# A helical minibinder against a Bacteroidota PAS domain

An isoleucine in a target loop, set between a glutamate and a methionine, lay at the middle of the binding site. The target was a PAS domain S-box protein from Bacteroidota, possibly a single domain of it, and the binder was a 63-residue minibinder that met it with two helices and their connecting loop.

Target sequence: MIDLRESQRVKALLENSPENFEQIIEETSLAICVTNQHGNYSAVNENYLRLYGYERDEMIGASFLIVVPEDDQDRLQDLHDIFMKLKDEIMRNWEVKNKDGHTFTISADAGFSPDIMGQPHKVTFIWPDDESDQRRMRER

Starting binder: NEAYDAYIAASAVLKANPDLQETEKFIELWDLGNDLYELIAMGLEDEMPKAIKKVRKAMKKFQ

Co-folded model of the target and the binder:
Amino acid sequence: MIDLRESQRVKALLENSPENFEQIIEETSLAICVTNQHGNYSAVNENYLRLYGYERDEMIGASFLIVVPEDDQDRLQDLHDIFMKLKDEIMRNWEVKNKDGHTFTISADAGFSPDIMGQPHKVTFIWPDDESDQRRMRER
Amino acid sequence: NEAYDAYIAASAVLKANPDLQETEKFIELWDLGNDLYELIAMGLEDEMPKAIKKVRKAMKKFQ
Repeated sequence: MIDLRESQRVKALLENSPENFEQIIEETSLAICVTNQHGNYSAVNENYLRLYGYERDEMIGASFLIVVPEDDQDRLQDLHDIFMKLKDEIMRNWEVKNKDGHTFTISADAGFSPDIMGQPHKVTFIWPDDESDQRRMRER
Repeated sequence: NEAYDAYIAASAVLKANPDLQETEKFIELWDLGNDLYELIAMGLEDEMPKAIKKVRKAMKKFQ
């Protein structure tokens, strides 16, 4: 289960200094992505890239649905759209897929940022359930 | 809307109690809050009153 103290710490830093978001999202053990109101990646941290096996230029501008199993994509887009209205989401477990198509489970928390790059964003904080996936995210 | 209000209240309770993340009452509220969120997302309004009551009952365990 994701540690809510760590995700809340990072949320507070992003709230206080949104102009520094690129550095802030790197200074954690969590994997982090930043999606715009449409669900397209504006930023990801190195942990996120290692966890999913993508290069940064493959993810930025792409939909977050590239890490979502196809049967879940419509539902998860709807949930992203609801988040952008509510600006809040209870932490959740998800089944996701890496670039090779391997599925694994994560625990995720989310926060709303009104002002990253001067625009509203969802910030998603991720902790993989399995220790092997956690180790892969840390190493490299 | 009453479903959104219950969901946001549940989120606030969970976020106020991170040290309780491994407790049965935390896991229960977490599961029920997510069930309500799915009903909101699917627009299943007829099922919401029961889900709202379950969420509110689970929140009382934190009082």

All structures and binding outcomes here were predicted from a modeled interface, and none was measured. Each candidate was built from the running best and compared with it. Changes were always made to the binder, and the residues named as contact partners belong to the target.

## The target's Met91 and Arg92 and the nearby helix

The first candidate changed phenylalanine 26 to tyrosine and asparagine 34 to glutamine, both in the second helix. Phe26 had rested on Met91, while Asn34 had hydrogen-bonded to the Met91 backbone and lain against Arg92. Predicted affinity fell far below that of the starting design, which was kept. Tyr26 only grazed Leu4, and Gln34 kept the Arg92 contact without the hydrogen bond. Losing both holds on Met91 probably mattered, but neither change was tested alone.

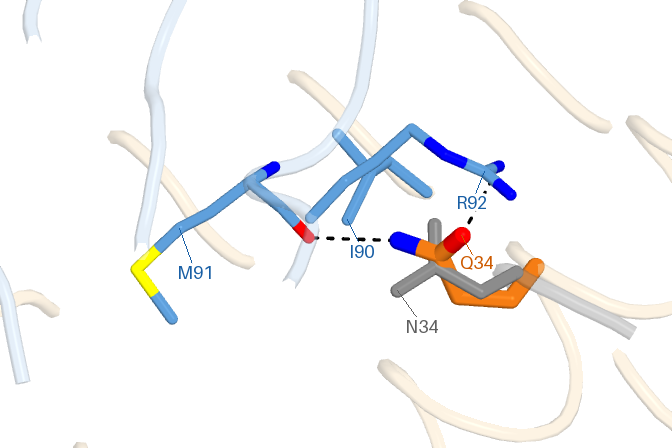
Asparagine 34 to glutamine beside the target's Ile90, Met91 and Arg92, with the old side chain gray, the new one orange and target residues blue. The close-ups each come from a single predicted structure, whose polar contacts are dashed; the text follows the consensus of the predictions, so the two can differ.

Next came tyrosine 37 to glutamine, further along that helix. The tyrosine had touched Leu79, Ile82, Leu86 and Glu89, with hydrogen bonds to Glu89 and the Leu79 backbone. With glutamine present, the binder's hold was predicted to tighten, and this candidate became the running best. Gln37 stayed against Leu79 and hydrogen-bonded to both Glu89 and Arg92, while the binder's Ile40 reached Ile82. An amide can donate and accept hydrogen bonds, which may have suited these oppositely charged neighbors better than a bulky ring did.

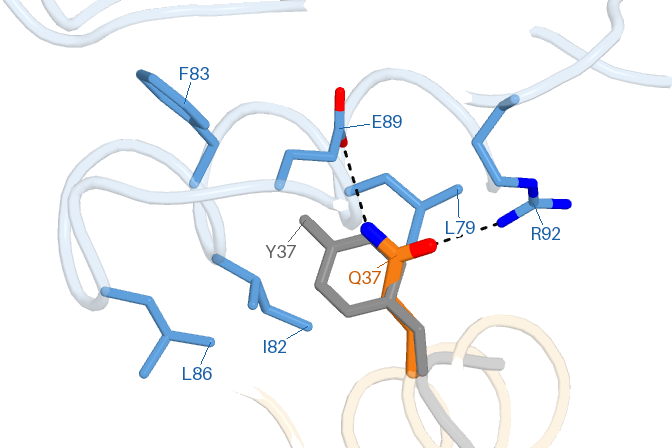
Tyrosine 37 to glutamine, with the target's Leu79, Ile82, Leu86, Glu89 and Arg92.

The following candidate combined tyrosine 4 to glutamate, in the first helix, with glutamate 38 to aspartate, in the second. Tyr4 had leaned on Lys85 and Leu86, and Glu38 had formed salt bridges with Arg75 and Arg92. Owing to the pair, the modeled complex strengthened, and both were carried forward. Glu4 formed a salt bridge with Lys85 and still touched Leu86, while Asp38 paired only with Arg92. The binder's Ile40 slipped off Ile82. This comparison alone could not divide the credit between the changes.

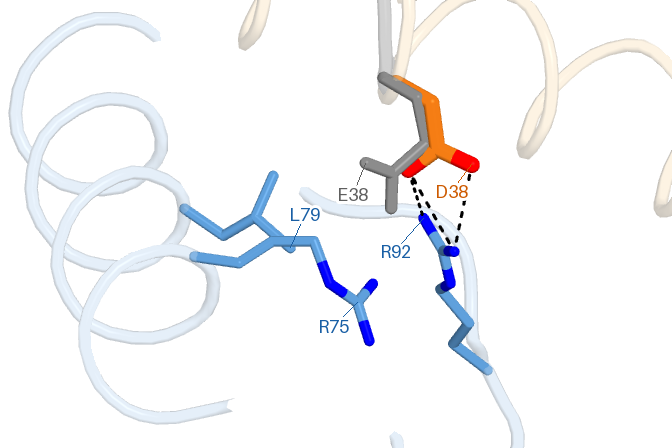
Glutamate 38 to aspartate, with the target's Arg75, Leu79 and Arg92.

## Around the target's Ile90 and Ile82

Changing tyrosine 7 to phenylalanine removed a hydroxyl from the first helix. Tyr7 had lain across Leu86, Glu89 and Ile90 and hydrogen-bonded to the Ile90 backbone. Predicted affinity for this variant dropped sharply, and it was set aside. The ring kept its neighbors and added Asp88, but the hydrogen bond was gone, and the binder's Gln37 traded its bonds with Glu89 and Arg92 for one to the Ile90 backbone. The hydroxyl may have positioned the ring in a way that preserved the surrounding polar network.

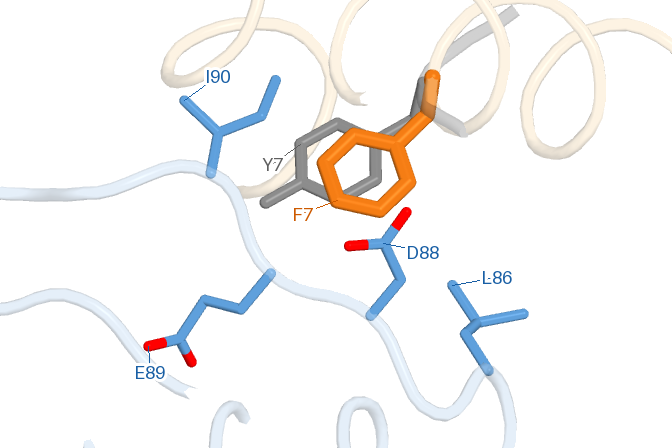
Tyrosine 7 to phenylalanine, with the target's Leu86, Asp88, Glu89 and Ile90.

In the second helix, the next change was tryptophan 30 to arginine. Trp30 had touched Met1, Met91 and Asn93 and hydrogen-bonded to the Met91 backbone. Modeled affinity improved over the running best, and the arginine was adopted. Arg30 lay along Ile90 and Met91 without forming a salt bridge. The binder's Asn34 regained its bond to the Met91 backbone, and its Phe26 reached Leu4. A slimmer, flexible chain probably let these neighbors settle against the target.

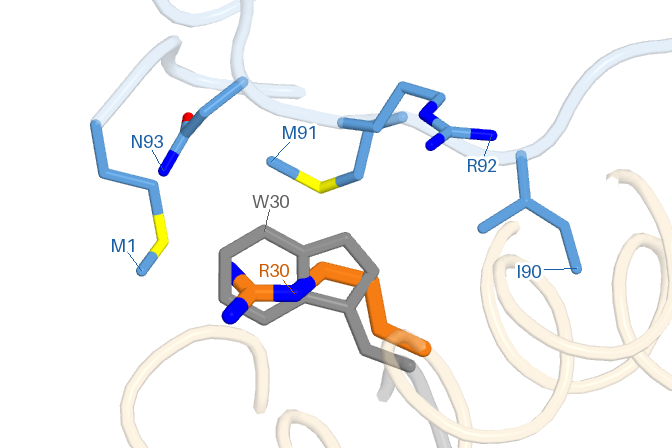
Tryptophan 30 to arginine, with the target's Met1, Ile90, Met91, Arg92 and Asn93.

Tyrosine 7 to methionine was then paired with glutamine 37 to asparagine. Tyr7 had covered Leu86, Glu89 and Ile90 and bonded to the Ile90 backbone, while Gln37 had touched Leu79 and bridged Glu89 and Arg92. With both changes present, the hold was expected to stay about the same, so the running best stood. Met7 touched only Ile90, and Asn37 merely brushed the target. New contacts from the binder's Asn34 to Ile90, and from its Ala41 to Asp78 and Ile82, may have compensated. The lost hydrogen bonds were evidently not indispensable in every arrangement.

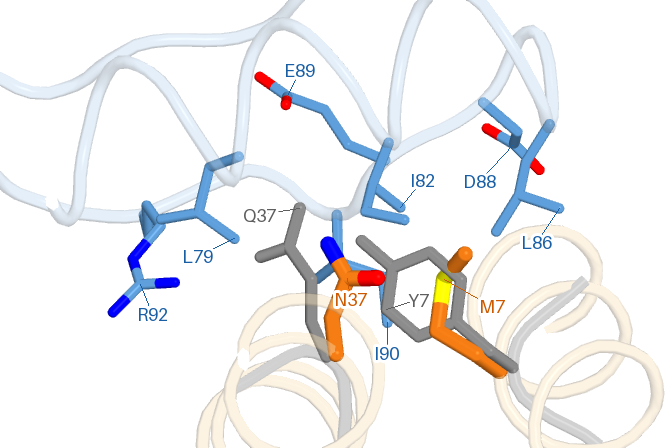
Tyrosine 7 to methionine and glutamine 37 to asparagine, with the target's Leu79, Ile82, Leu86, Glu89, Ile90 and Arg92.

Isoleucine 40 to valine shortened a second-helix side chain that was again resting on Ile82. Owing to this change, the predicted complex weakened, and the isoleucine stayed. Val40 made no lasting contact with the target, and other losses included the binder's Tyr7 contact with Leu86 and its Gln37 bond to Glu89. Isoleucine's extra carbon seemed to supply the reach needed to support this end of the interface.

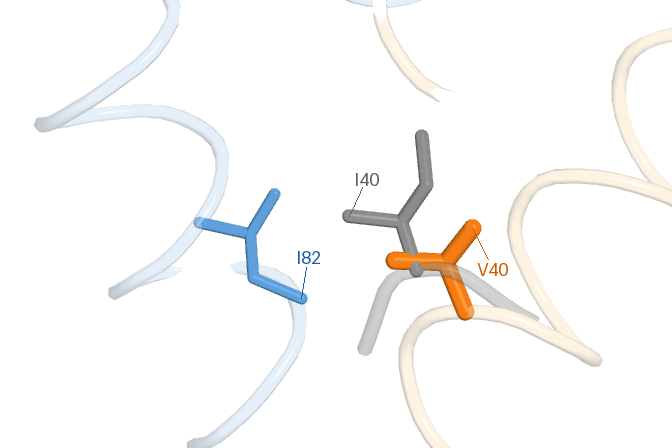
Isoleucine 40 to valine, with the target's Ile82.

Another candidate joined leucine 14 to tyrosine, in the first helix, with glutamine 37 to asparagine. Leu14 had sat against Ile90, and Gln37 against Leu79, with bonds to Glu89 and Arg92. Predicted affinity went down, and neither change was kept. Tyr14 touched Leu4, Ile90 and Met91 and bonded to the Met91 backbone, but the binder's Phe26 lost Met91 and Asn37 made only glancing contacts. The larger ring may have crowded Phe26, although the shorter amide could also have contributed.

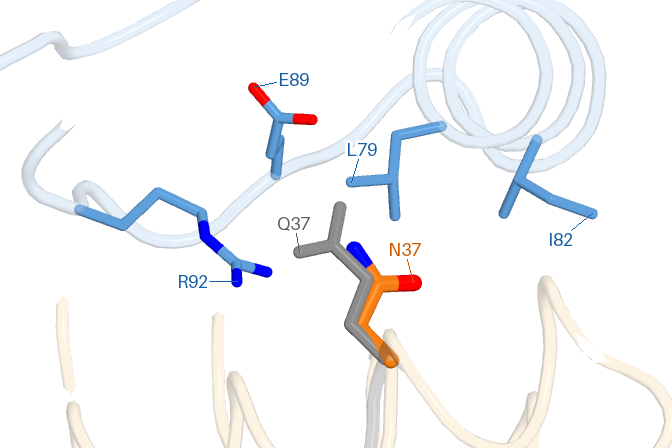
Glutamine 37 to asparagine, with the target's Leu79, Ile82, Glu89 and Arg92.

## The charged rim and the first helix

Aspartate 38 to glutamate restored the original residue where Asp38 had paired with Arg92. Computed affinity was about that of the running best, which kept its aspartate. Glu38 reached Arg75 as well as Arg92, to no evident benefit, perhaps because exposed salt bridges compete with water. This suggested that the earlier paired gain had come mainly from the binder's position 4.

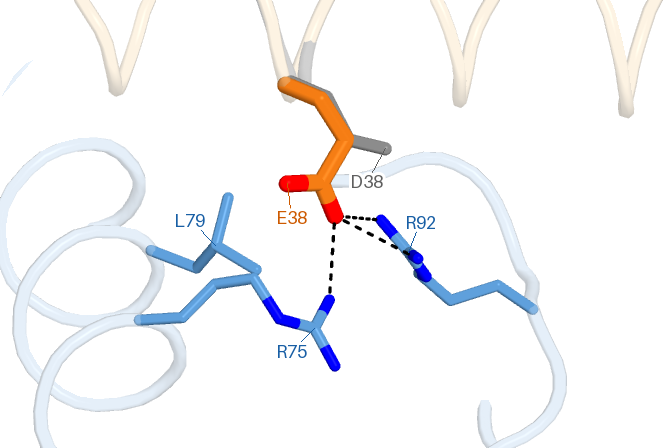
Aspartate 38 to glutamate, with the target's Arg75, Leu79 and Arg92.

Glutamate 4 to proline replaced a residue that had paired with Lys85 and touched Leu86. With proline there, the hold was predicted to remain much as it was, and the glutamate was retained. Pro4 kept only the Leu86 contact, so the salt bridge appeared dispensable. Shedding the original tyrosine may have mattered more than gaining a charge, and proline is often tolerated in a helix's first turn.

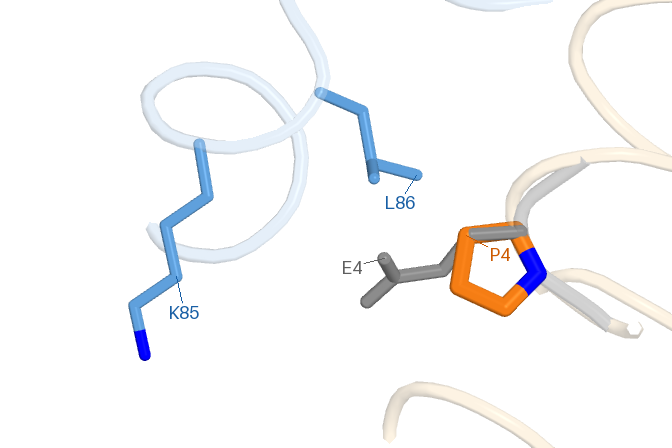
Glutamate 4 to proline, with the target's Lys85 and Leu86.

Leucine 14 to aspartate put a charge where the leucine had met Ile90. The modeled complex weakened as a result, and the change was dropped. Asp14 only skimmed Leu4, Ile90 and Met91. The binder's Phe26 lost Leu4 and Met91, and its Asn34 lost the backbone bond, though its Lys15 gained one to Glu89. A short carboxylate was probably a poor match for this hydrophobic patch.

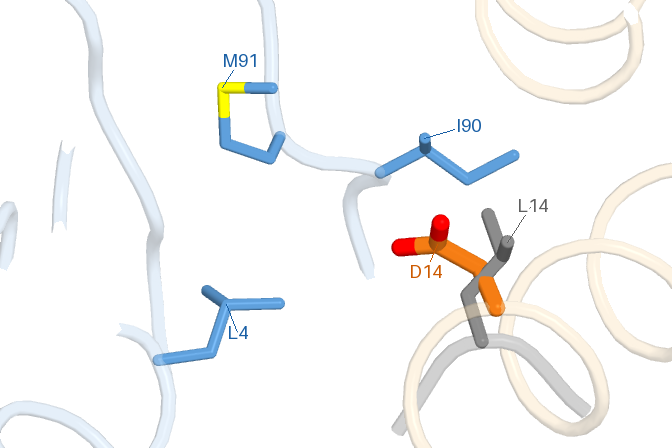
Leucine 14 to aspartate, with the target's Leu4, Ile90 and Met91.

Glutamate 4 to aspartate shortened the acid that had met Lys85 and Leu86. Predicted affinity stayed about the same, leaving the running best in place. Asp4 preserved both the salt bridge and the leucine contact, consistent with a permissive edge position.

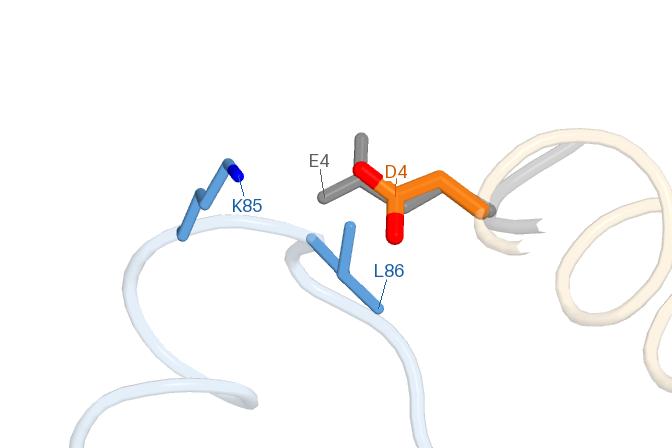
Glutamate 4 to aspartate, with the target's Lys85 and Leu86.

## The binder's loop and the helix faces

Aspartate 19 to tyrosine altered a loop residue that had formed a salt bridge with Arg5. Modeled affinity was essentially retained, and the change was not adopted. Tyr19 lay against the same arginine, so contact with the ring may have stood in for the charge pair.

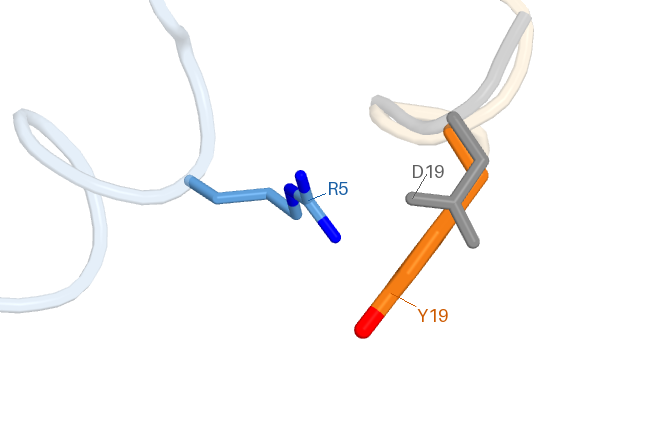
Aspartate 19 to tyrosine, with the target's Arg5.

Also in the loop, glutamine 21 to methionine replaced a residue that had touched Met1 and hydrogen-bonded to the backbone of Ile2 and Leu4. With methionine present, the hold was expected to be similar, and the glutamine stayed. Met21 touched Met1, Leu4 and Met91, while the binder's Pro18 and Phe26 lost Leu4. Hydrophobic contact apparently offset those losses and the missing hydrogen bonds.

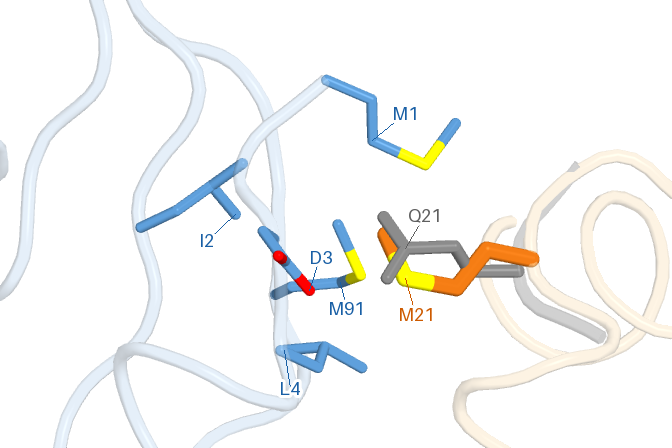
Glutamine 21 to methionine, with the target's Met1, Ile2, Leu4 and Met91.

Alanine 41 to threonine enlarged a second-helix residue that had scarcely reached Leu79 and Ile82. The predicted complex remained about as stable as before, so the running best was unchanged. Thr41 settled against Asp78 and Leu79, contacts that were perhaps too peripheral to matter.

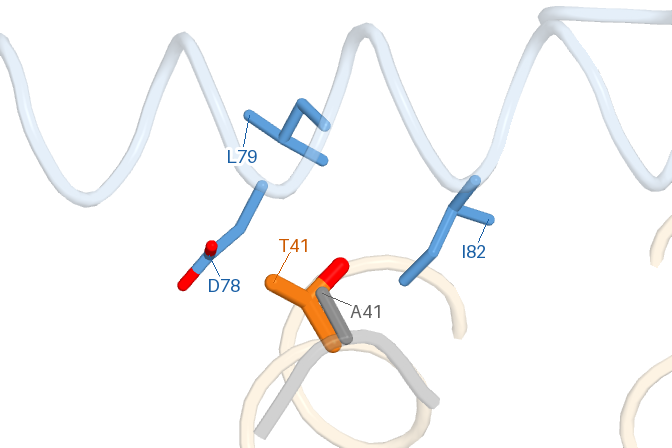
Alanine 41 to threonine, with the target's Asp78, Leu79 and Ile82.

Isoleucine 8 to leucine reshaped a first-helix residue that had only brushed Leu86 and Asp88. Predicted affinity for the variant held level, and it was not carried forward. Leu8 met both residues more fully, and the binder's Lys15 bonded to the Glu89 backbone. The contacts did not explain the lack of a gain.

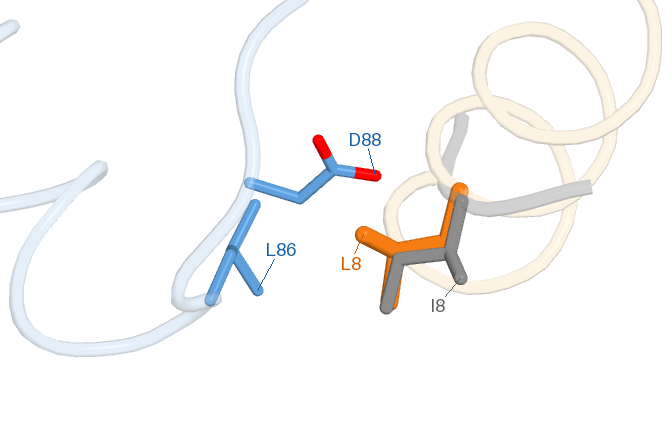
Isoleucine 8 to leucine, with the target's Leu86 and Asp88.

Arginine 30 to methionine removed the charge from the chain lying along Ile90 and Met91. Computed affinity roughly matched the running best, which kept its arginine. Met30 touched the same residues, supporting the inference that a long, flexible chain counted for more here than a positive charge.

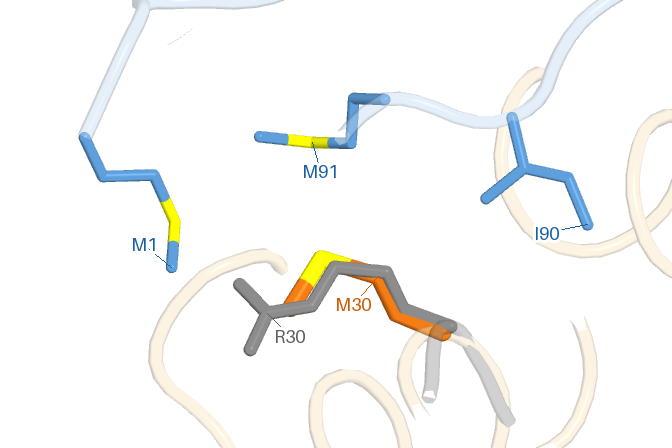
Arginine 30 to methionine, with the target's Met1, Ile90 and Met91.

Glutamine 21 to isoleucine revisited the loop residue that had touched Met1 and bonded to the Ile2 and Leu4 backbone. With isoleucine present, the hold was predicted to change little, and the glutamine again remained. Like methionine, Ile21 touched Met1, Leu4 and Met91, suggesting that this corner accepted either polar bonding or hydrophobic packing.

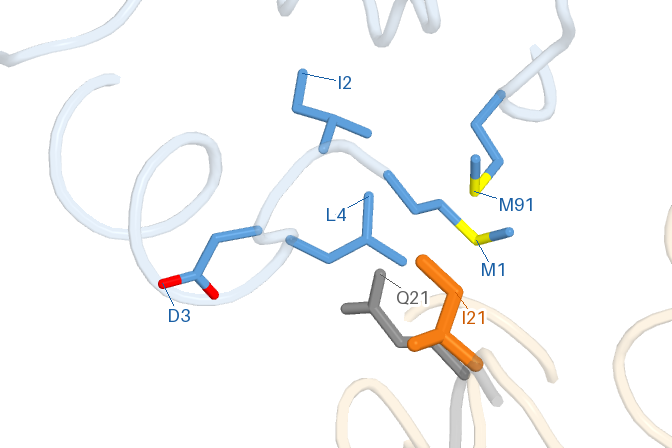
Glutamine 21 to isoleucine, with the target's Met1, Ile2, Leu4 and Met91.

## What the target wants from a binder

The best design overall carried tyrosine 4 to glutamate, tryptophan 30 to arginine, tyrosine 37 to glutamine and glutamate 38 to aspartate. It was predicted to bind far better than the starting design, with a confidently modeled interface.

Final binder: NEAEDAYIAASAVLKANPDLQETEKFIELRDLGNDLQDLIAMGLEDEMPKAIKKVRKAMKKFQ

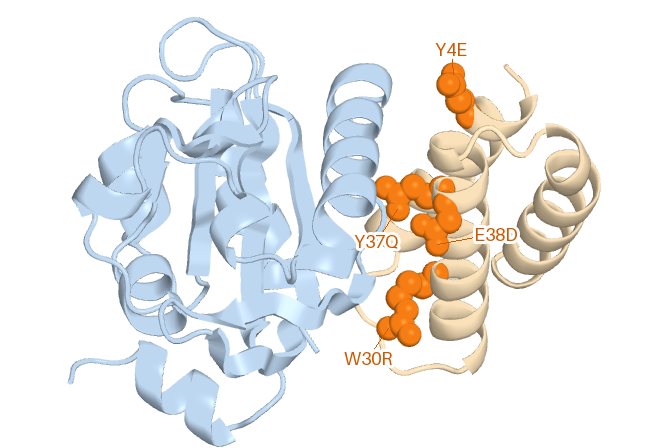
The whole final complex, with the target pale blue, the binder pale orange and side chains that differ from the start as orange spheres.

The predictions favored close, uncrowded cover over the target's Ile90 and Met91. On the binder, that meant an aliphatic Leu14 and a long, flexible arginine or methionine at position 30. Phe26 and Asn34 were worth keeping, though they were only tested together. Tyr7 was strongly preferred to phenylalanine, while methionine was tolerated in the one pairing tried. Toward the target's helix, the models favored Gln37 between the target's Glu89 and Arg92, and Ile40 reaching its Ile82.

The rim was more forgiving. Binder position 4 accepted either acid or proline, position 38 accepted either acid, and the changes tried at 8, 19, 21 and 41 made little predicted difference. Extra contacts or salt bridges there did not by themselves bring a gain. The predictions argued against the original bulky rings at binder positions 30 and 37 and probably 4, an acid at 14, a shorter side chain at 40, and removing only the hydroxyl from Tyr7.